How can a small helical protein grip a surface where greasy side chains lie among acidic ones and exposed backbone groups? That is the problem at this site on bacterial peptidase E: burying nonpolar surface is favorable, but polar groups covered along with it lose their water and need new partners.

Target sequence: MRVLLTSAGLETEEIKTCFVEMAGKDMSAVKALFIPTAAIDADAVEVLPKCMKDLLKCGILDQHIDVFDLHAGMEFEKLQQYDVVYLCGGSTRYLLERINATKFDQSLMAYINHNGLVLGVSAGSIIFANNLENNIGLIDTKLDVHCSSGERRGKLTVPLKNHIKLTNTSALVIRDLSDDIEIIGE

Starting minibinder, 67 residues: MSKKKRKLTAKFRKKKQKLYRQYFKNMDDADKEDKKEVVKEFFKDRKELKEEHKKEMKKAEEDDDDN

Predicted starting complex, target first:
């Protein structure tokens, strides 16, 4: 599986390089699904252009990025047409409410289990952890973002400890839930 | 969901994508001092689009009930 959970997105060359390597193809050929649903207040809306620029700066072509607000769901078969799903930050509670209400949780988990690439930012990362009851259920740990200090870089032991902290310059890389979970950056 | 409601949902999705696309372009074009107004207008436009869609969906439900 290919899941990259970040606090603030592609903030460093190390995180950006990891994302490009996980994509594993010419970035100009990558088709991306950009999900801004968590951005319900003005502060989060202000950040959306930076989130879009994250993808463009990696070489993904503007015309290959579809903006998809979770007003309605998307079936797994349609979701599979995307090389990456990018989940923006904002309200974690609202994002999970929309994901569950549209049954997108089922499509998203199927996408991940069929080696789909997921990039989470802030709220878009936390939904995969156990912070809220209606979470996606990918990892059984709490995930804090925007921390002043975070977990030491390197592979994590499984089972994960109860609480993982990310700074805005670190990320959690999940390649295999049983033996390949790694912190990159600091 | 009826065929009519599915068409309205698809229409709303297209309008939202266009709204976000225009927002990104406006923010890229705006001077720093104008960015707050761009965000404010986007927020207003998104709210109006949501209300328009809500009205259309409600009318579609009423038409279905009339047989």
């Amino acid at each position: 599986m290919r899941v990259l959970l970040t606090s603030a997105g592609l903030e460093t060359e190390e995180i950006k390089t990891c994302f490009v390597e996980m994509a594993g193809k010419d970035m100009s050929a990558v088709k991306a699904l950009f999900i801004p649903t968590a951005a319900i207040d003005a502060d989060a809306v202000e950040v959306l252009p930076k989130c879009m620029k994250d993808l463009l700066k990696c070489g993904i072509l503007d015309q290959h990025i579809d903006v998809f607000d979770l007003h309605a769901g998307m079936e797994f078969e349609k979701l599979q047409q995307y090389d990456v799903v990018y989940l923006c930050g904002g309200s974690t509670r609202y994002l999970l409410e929309r994901i569950n209400a549209t049954k997108f949780d089922q499509s998203l988990m199927a996408y991940i289990n069929h080696n789909g690439l997921v990039l989470g930012v802030s709220a878009g990362s936390i939904i995969f952890a156990n912070n809220l009851e209606n979470n996606i259920g990918l990892i059984d740990t709490k995930l804090d973002v925007h921390c002043s200090s975070g977990e030491r870089r390197g592979k994590l032991t499984v089972p994960l400890k109860n609480h993982i902290k990310l700074t805005n310059t670190s990320a959690l890389v999940i390649r295999d839930l049983s033996d390949d979970i790694e912190i990159i950056g600091e | 969901m009826s065929k009519k409601k599915r068409k309205l949902t698809a229409k709303f999705r297209k309008k939202k994508q266009k709204l976000y696309r225009q927002y990104f372009k406006n923010m890229d074009d705006a001077d720093k001092e104008d960015k707050k107004e761009v965000v404010k207008e986007f927020f207003k436009d998104r709210k109006e689009l949501k209300e328009e869609h809500k009205k259309e969906m409600k009318k579609a439900e009423e038409d279905d009930d009339d047989n």

All structures and all shifts in binding described here are computed, and none has been checked by experiment. Each mutant is made from the baseline, the best design so far, and compared with it. Edits are always to the binder.

## Mutant 1

Y23, in binder helix 1, touches target V45 and P49 and hydrogen-bonds to the V45 backbone. F43, in binder helix 2, rests against target D41. What do Y23W and F43R do together?

Result: The mutant ranks far worse and is dropped. W23 adds contact with target L48 but loses the hydrogen bond, and binder Y20 loses its own contact with L48. R43 bonds to the backbone of target I40 and touches D41, A42 and V45. The bulky indole may crowd Y20, though burying arginine's charge could also be costly.

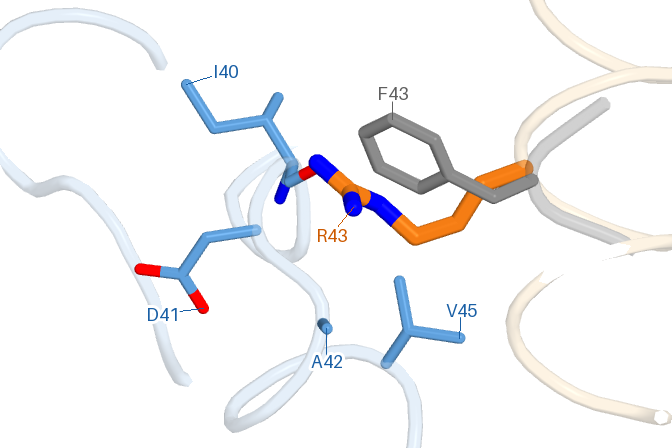
F43R beside target I40, D41, A42 and V45, with the old side chain gray, the new one orange and target residues blue. Each close-up shows one of several predicted models, with close polar atoms joined by dashes; only those that persist from model to model count as bonds in the text.

## Mutant 2

Binder F12, in helix 1, leans on target H71, while binder R46, in helix 2, hydrogen-bonds to the backbone of target A39 and I40. How do F12A and R46K fare?

Result: The ranking is about the same, so the baseline stays. A12 has no lasting target contact, and K46 only grazes target A39 and D69. The contacts do not explain why these losses cost so little.

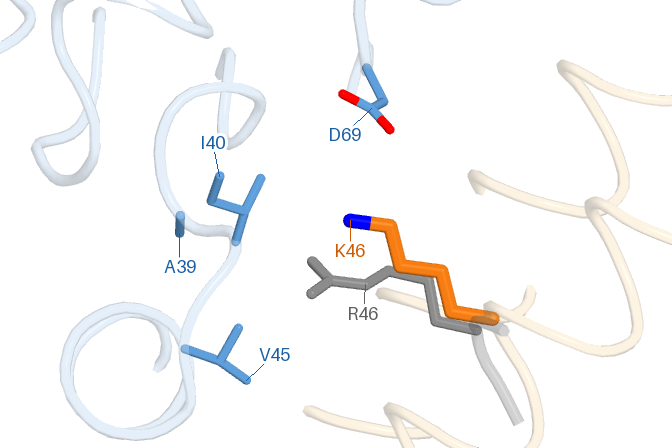
R46K with target A39, I40, V45 and D69.

## Mutant 3

Binder Q17, in helix 1, hydrogen-bonds to the backbone of target V67, and binder F12 meets target H71. What follows from F12T with Q17H?

Result: This mutant outperforms the start in silico, and both edits enter the baseline. H17 keeps the backbone bond and adds contact with target D66, while T12 still touches H71. Binder T9 and R13 gain backbone hydrogen bonds with target H71, and T9 reaches target A72. Binder R21 loses its bond to target I65, and binder V39 eases off target E46. A smaller residue at 12 may let the helix settle closer, or the imidazole may fit better; neither edit is isolated.

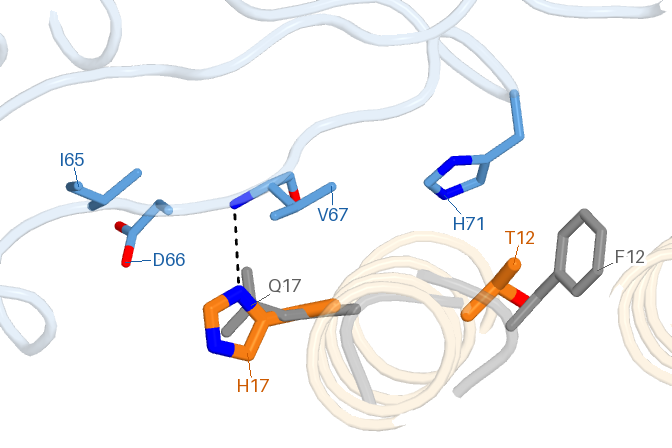
Q17H and F12T with target I65, D66, V67 and H71.

## Mutant 4

In helix 1, binder R13 touches target F68 and H71 and sits near the like charge of target K78. Binder K16 forms a salt bridge with target D69. What happens when R13I and K16Q remove both binder charges?

Result: The pair is predicted to bind more weakly and is not kept. I13 retains only F68, and Q16 trades the salt bridge for a bond to the D69 backbone. Binder K50 gains contact with target H71, but binder T9 and T12 lose their hold on it, and binder R46 loses its bond to target I40. These losses probably outweigh any relief from repulsion.

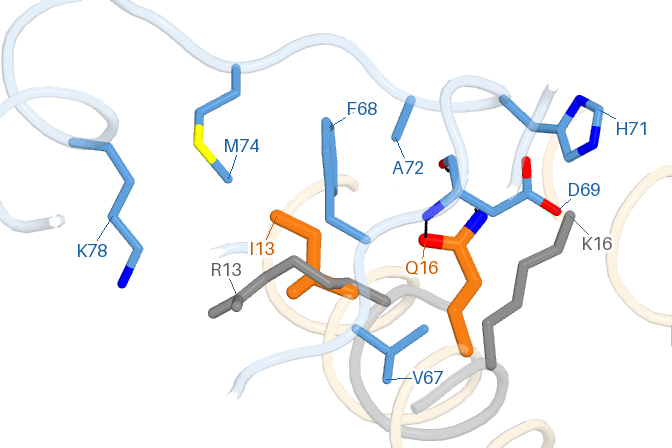
R13I and K16Q with target V67, F68, D69, H71, A72, M74 and K78.

## Mutant 5

Binder H17 lies against target D66 and bonds to the V67 backbone. Binder K50, in helix 2, just brushes target Y94. Where do H17N and K50L leave the design?

Result: It ranks worse, leaving the baseline unchanged. N17 keeps the hydrogen bond but not the D66 contact, and L50 finds no steady partner. Binder R21 regains target I65, and binder V39 meets target A42 and E46, evidently without compensating. The loss may come from removing the imidazole, or from removing a lysine near an acidic surface.

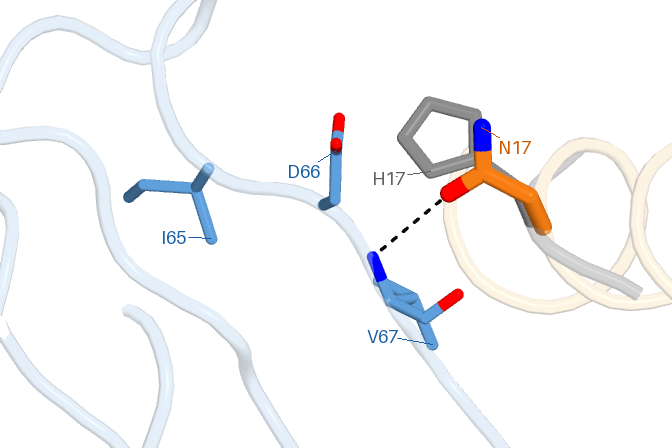
H17N with target I65, D66 and V67.

## Mutant 6

H17M replaces the ring that engages target D66 and V67. Y23H changes the ring covering target V45 and P49. What is their joint effect?

Result: The edits are predicted to destabilize the complex greatly, and both are discarded. M17 hardly reaches V67, and H23 keeps the V45 contact and backbone bond but leaves P49. Contacts elsewhere shift both ways. Methionine cannot replace histidine's hydrogen bond, and a smaller, more polar ring at 23 probably suits valine and proline poorly, so either edit could be responsible.

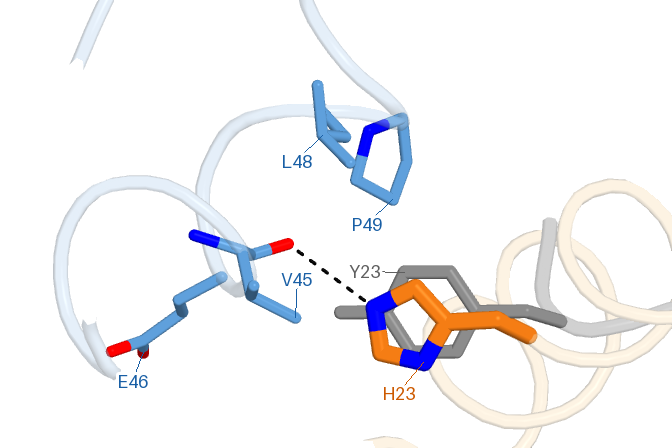
Y23H with target V45, E46, L48 and P49.

## Mutant 7

H17Y puts a larger ring where histidine meets target D66 and the V67 backbone, and K50I replaces the lysine skimming target Y94. How does this pair compare?

Result: It underperforms in silico, so H17 and K50 remain. Y17 touches V67 but loses both the hydrogen bond and D66, while I50 makes no stable contact. Binder R21 and V39 gain the same contacts as in mutant 5. Aromaticity alone seems insufficient at 17, although the loss of K50 again clouds the comparison.

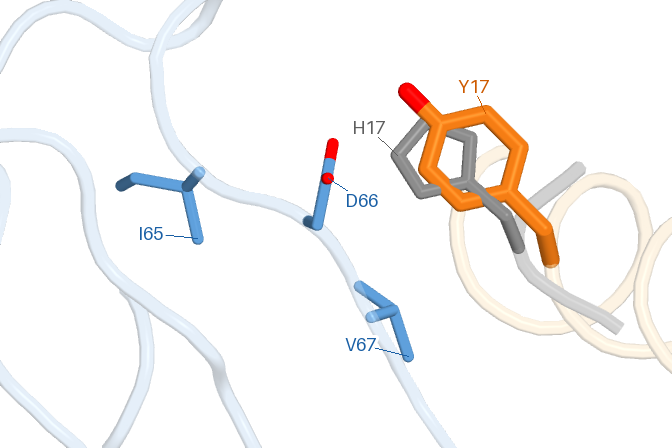
H17Y with target I65, D66 and V67.

## Mutant 8

Binder D28, in helix 1, forms a salt bridge with target K53. Binder V39, in helix 2, lies only lightly against target V45 and E46. What comes of D28Q and V39I?

Result: Predicted binding is essentially unchanged, and neither edit is adopted. Q28 has no steady contact, while the longer I39 settles against E46. The gain may offset the loss, or both may be minor, as exposed salt bridges often are.

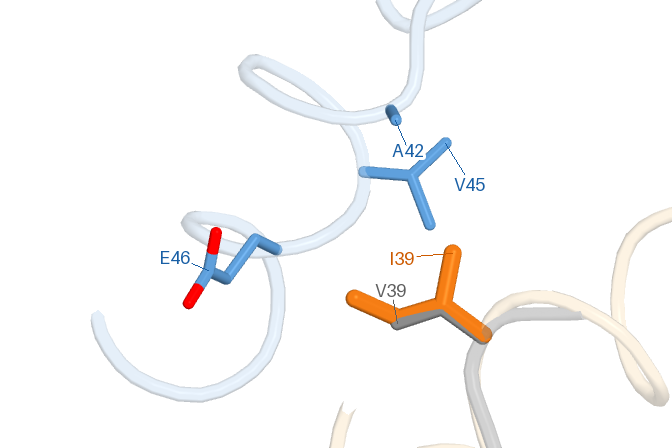
V39I with target A42, V45 and E46.

## Mutant 9

Binder H17 and Y23 hydrogen-bond to the target backbone, at V67 and V45 respectively. What does the model make of H17L with Y23W?

Result: By the model, this mutant is far less likely to bind, and the baseline stands. It cannot be placed reliably on the target, so there are no new contacts to interpret. Leucine's side chain cannot hydrogen-bond, and tryptophan also accompanies the large drop in mutant 1, which makes both edits suspect.

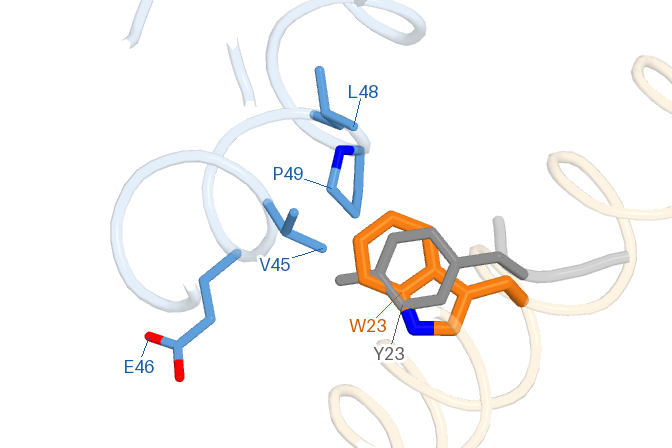
Y23W with target V45, E46, L48 and P49.

## Mutant 10

In the baseline, binder Y23 covers target V45 and P49, and binder F43 spans target D41, A42 and V45. What if Y23M and F43V remove both rings?

Result: The mutant ranks about level and is not carried forward. M23 touches target V45 and L48 without a hydrogen bond, and V43 only grazes V45. Binder K16, R21 and M27 gain contacts, while binder R13 and Y20 lose some. A flexible nonpolar chain can apparently stand in at 23, and a ring at 43 seems dispensable.

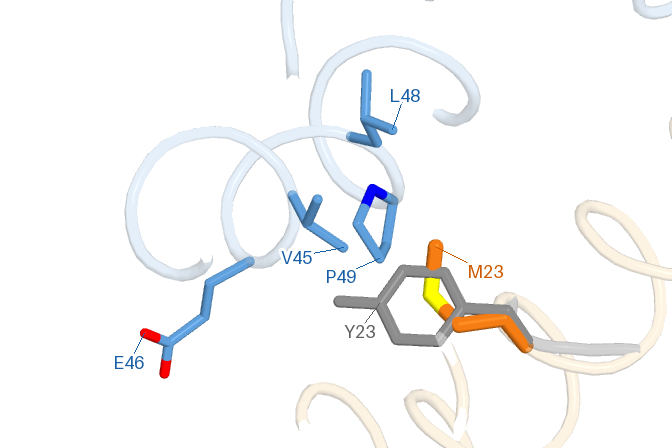
Y23M with target V45, E46, L48 and P49.

## Mutant 11

Binder Y20, in helix 1, nestles among target P36, L48, V67 and D69, and binder T12 touches target H71. How do T12I and Y20L affect the complex?

Result: The mutant is predicted to bind much more weakly and is set aside. No trustworthy bound arrangement emerges, so contacts cannot supply a reason. Since the binder docks with phenylalanine, alanine or threonine at 12, Y20L is the likelier cause: leucine may be too short to span the surface that tyrosine covers.

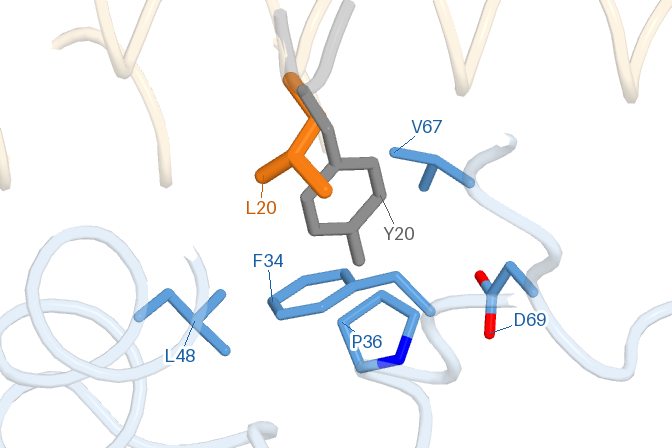
Y20L with target F34, P36, L48, V67 and D69.

## Mutant 12

Binder R21, in helix 1, holds target D62 through a salt bridge and a bond to its backbone. Binder F43 lies across target D41, A42 and V45. What do R21K and F43M bring?

Result: Together they are predicted to stabilize the complex, and this mutant becomes the baseline. K21 keeps the D62 interactions and adds a bond to the backbone of target I65. M43 preserves the ring's contacts, and binder V39 now sits against target A42, V45 and E46. Binder R13 loses target H71, and binder Y20 loses target D69. Lysine's compact charged tip may fit the backbone carbonyls better, and flexible methionine may let helix 2 close in, but the credit cannot be divided.

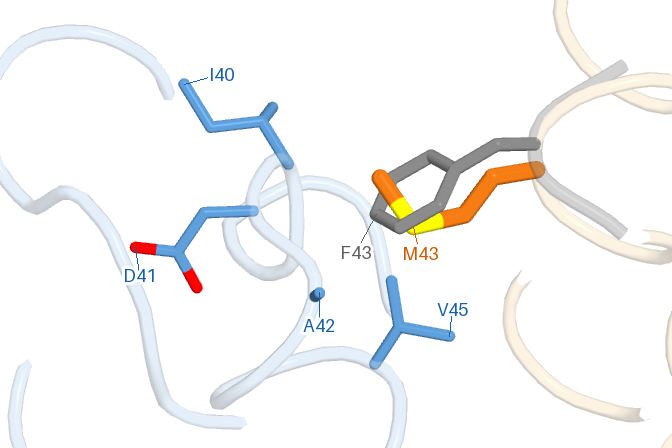
F43M with target I40, D41, A42 and V45.

## Mutant 13

Binder T9, in helix 1, makes a backbone hydrogen bond with target H71, and binder V39 contacts target A42, V45 and E46. What is the effect of T9E with V39I?

Result: The model sees little difference, so the baseline is retained. E9 touches target A72 in place of the H71 bond, and I39 has the same partners as valine. That bond, and isoleucine's extra carbon, seem to matter little.

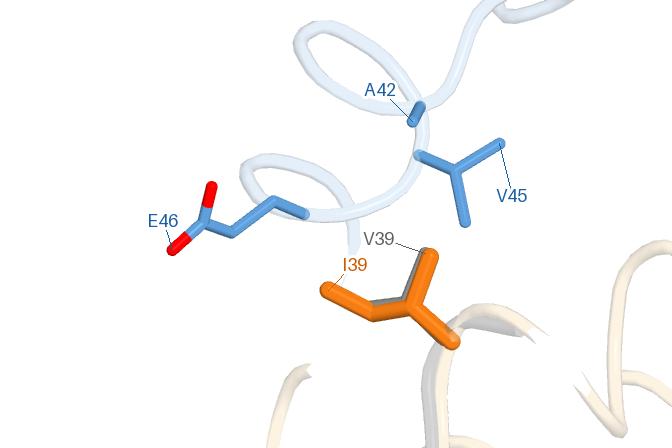
V39I against target A42, V45 and E46.

## Mutant 14

Y23F removes the hydroxyl from the tyrosine that bonds to the backbone of target V45. H53F, in helix 2, changes a ring resting on target H71. How does the mutant rank?

Result: It roughly ties with the baseline, which stays. F23 still covers target V45 and P49, and F53 still meets H71. Binder R13 regains H71, and binder Y20 touches and hydrogen-bonds to target D69. Nonpolar coverage at 23 probably counts for more than the hydroxyl, though these gains could mask a cost.

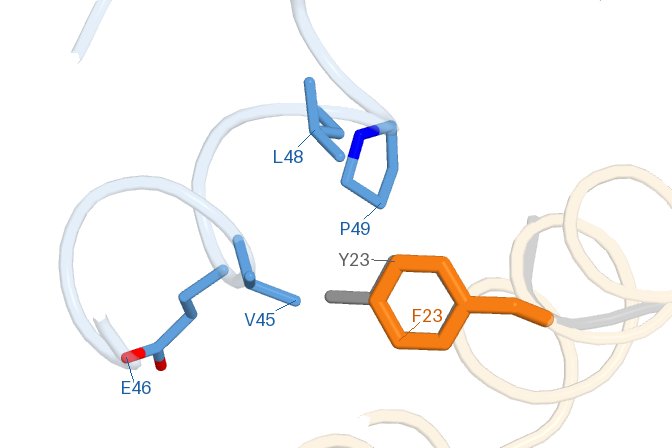
Y23F with target V45, E46, L48 and P49.

## Mutant 15

Binder Y23 and V39 both touch target V45, from different helices. What happens when Y23F is paired with V39I?

Result: Predicted binding holds steady, and neither edit is kept. F23 contacts target V45 and P49, and I39 contacts target A42, V45 and E46. Here no new contact offsets the missing hydrogen bond, strengthening the inference that the hydroxyl is optional.

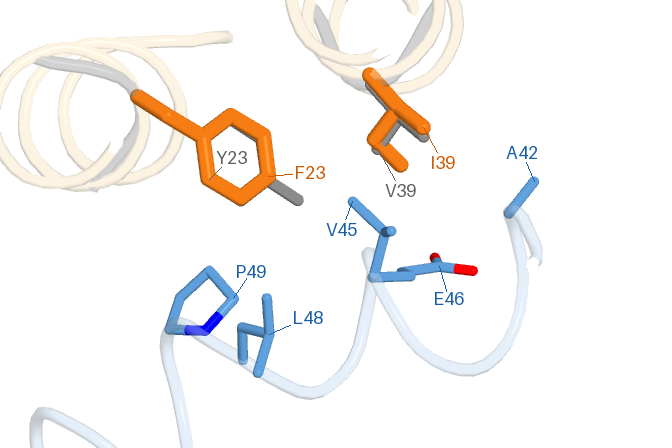
Y23F and V39I with target A42, V45, E46, L48 and P49.

## Mutant 16

In helix 2, binder V39 faces target A42, V45 and E46, and binder H53 faces target H71. What do V39I and H53F yield together?

Result: The ranking scarcely moves, and the baseline is unchanged. Both new side chains keep their predecessors' partners. The gains at binder R13 and Y20 seen in mutant 14 return, which points to the shared H53F as their source. Extra contacts need not bring tighter predicted binding.

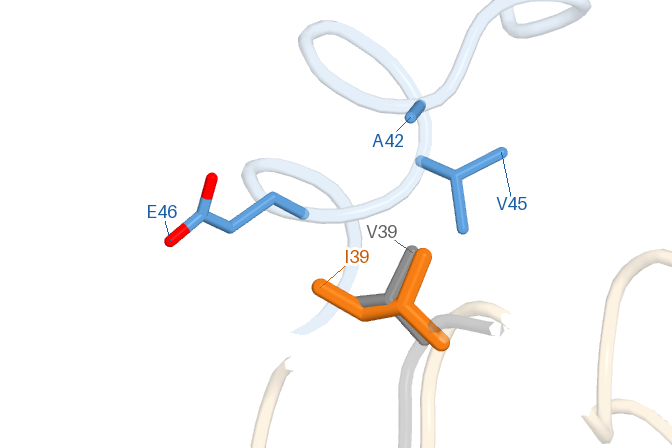
V39I beside target A42, V45 and E46.

## Mutant 17

Binder F24, in helix 1, sits among target F34, L48, P49 and M52. Binder R13 touches target F68 and bonds to the backbone of target G73. How do R13V and F24Y fare?

Result: The mutant performs comparably in silico and is not adopted. Y24 keeps the same nonpolar neighbors, suggesting room for a hydroxyl, and V13 retains F68. Binder K16 gains a hydrogen bond to target H71 as binder T9 loses its own. Arginine thus seems replaceable at 13, which casts suspicion on K16Q in mutant 4.

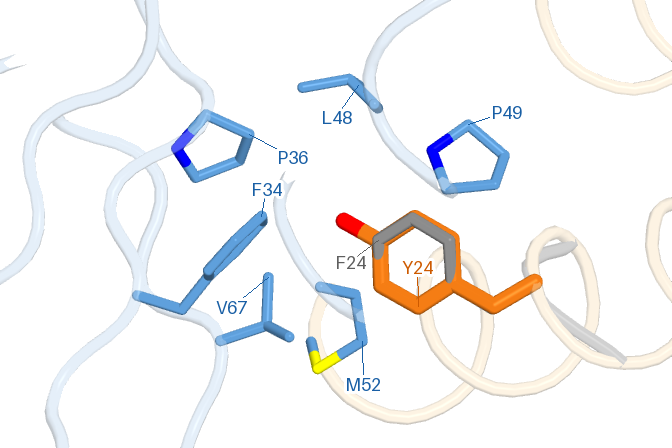
F24Y with target F34, P36, L48, P49, M52 and V67.

## What the target wants

The best design is mutant 12, which carries F12T, Q17H, R21K and F43M. It ranks far better than the start, and its interface is predicted with confidence.

Final sequence: MSKKKRKLTAKTRKKKHKLYKQYFKNMDDADKEDKKEVVKEFMKDRKELKEEHKKEMKKAEEDDDDN

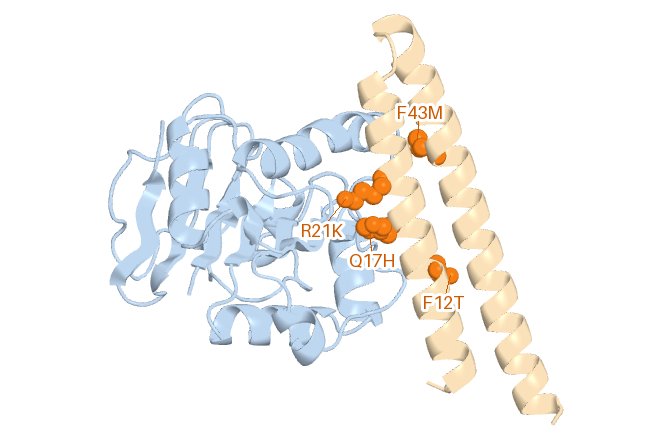
The whole final complex, with the target pale blue, the binder pale orange and side chains that differ from the start as orange spheres.

The predictions favor a nonpolar core on binder helix 1: tyrosine at 20 against target P36, L48 and V67, phenylalanine or tyrosine at 24 against target F34, L48, P49 and M52, and tyrosine, phenylalanine or methionine at 23 over target V45. On helix 2, they favor methionine at 43 and valine or isoleucine at 39 around target A42 and V45.

Around this core, they favor polar side chains matched to the target's acids and backbone: lysine at 16 for target D69, histidine at 17 for target D66 and V67, and lysine at 21 for target D62 and I65, with threonine at 12 beside target H71. Binder positions 9, 13, 28, 46 and 53 appear more forgiving.

Because the edits come in pairs, each single-position preference is an inference. With that caution, the predictions argue against leucine at 20, tryptophan or histidine at 23, replacing histidine at 17, and removing the charge at 16 or possibly at 50.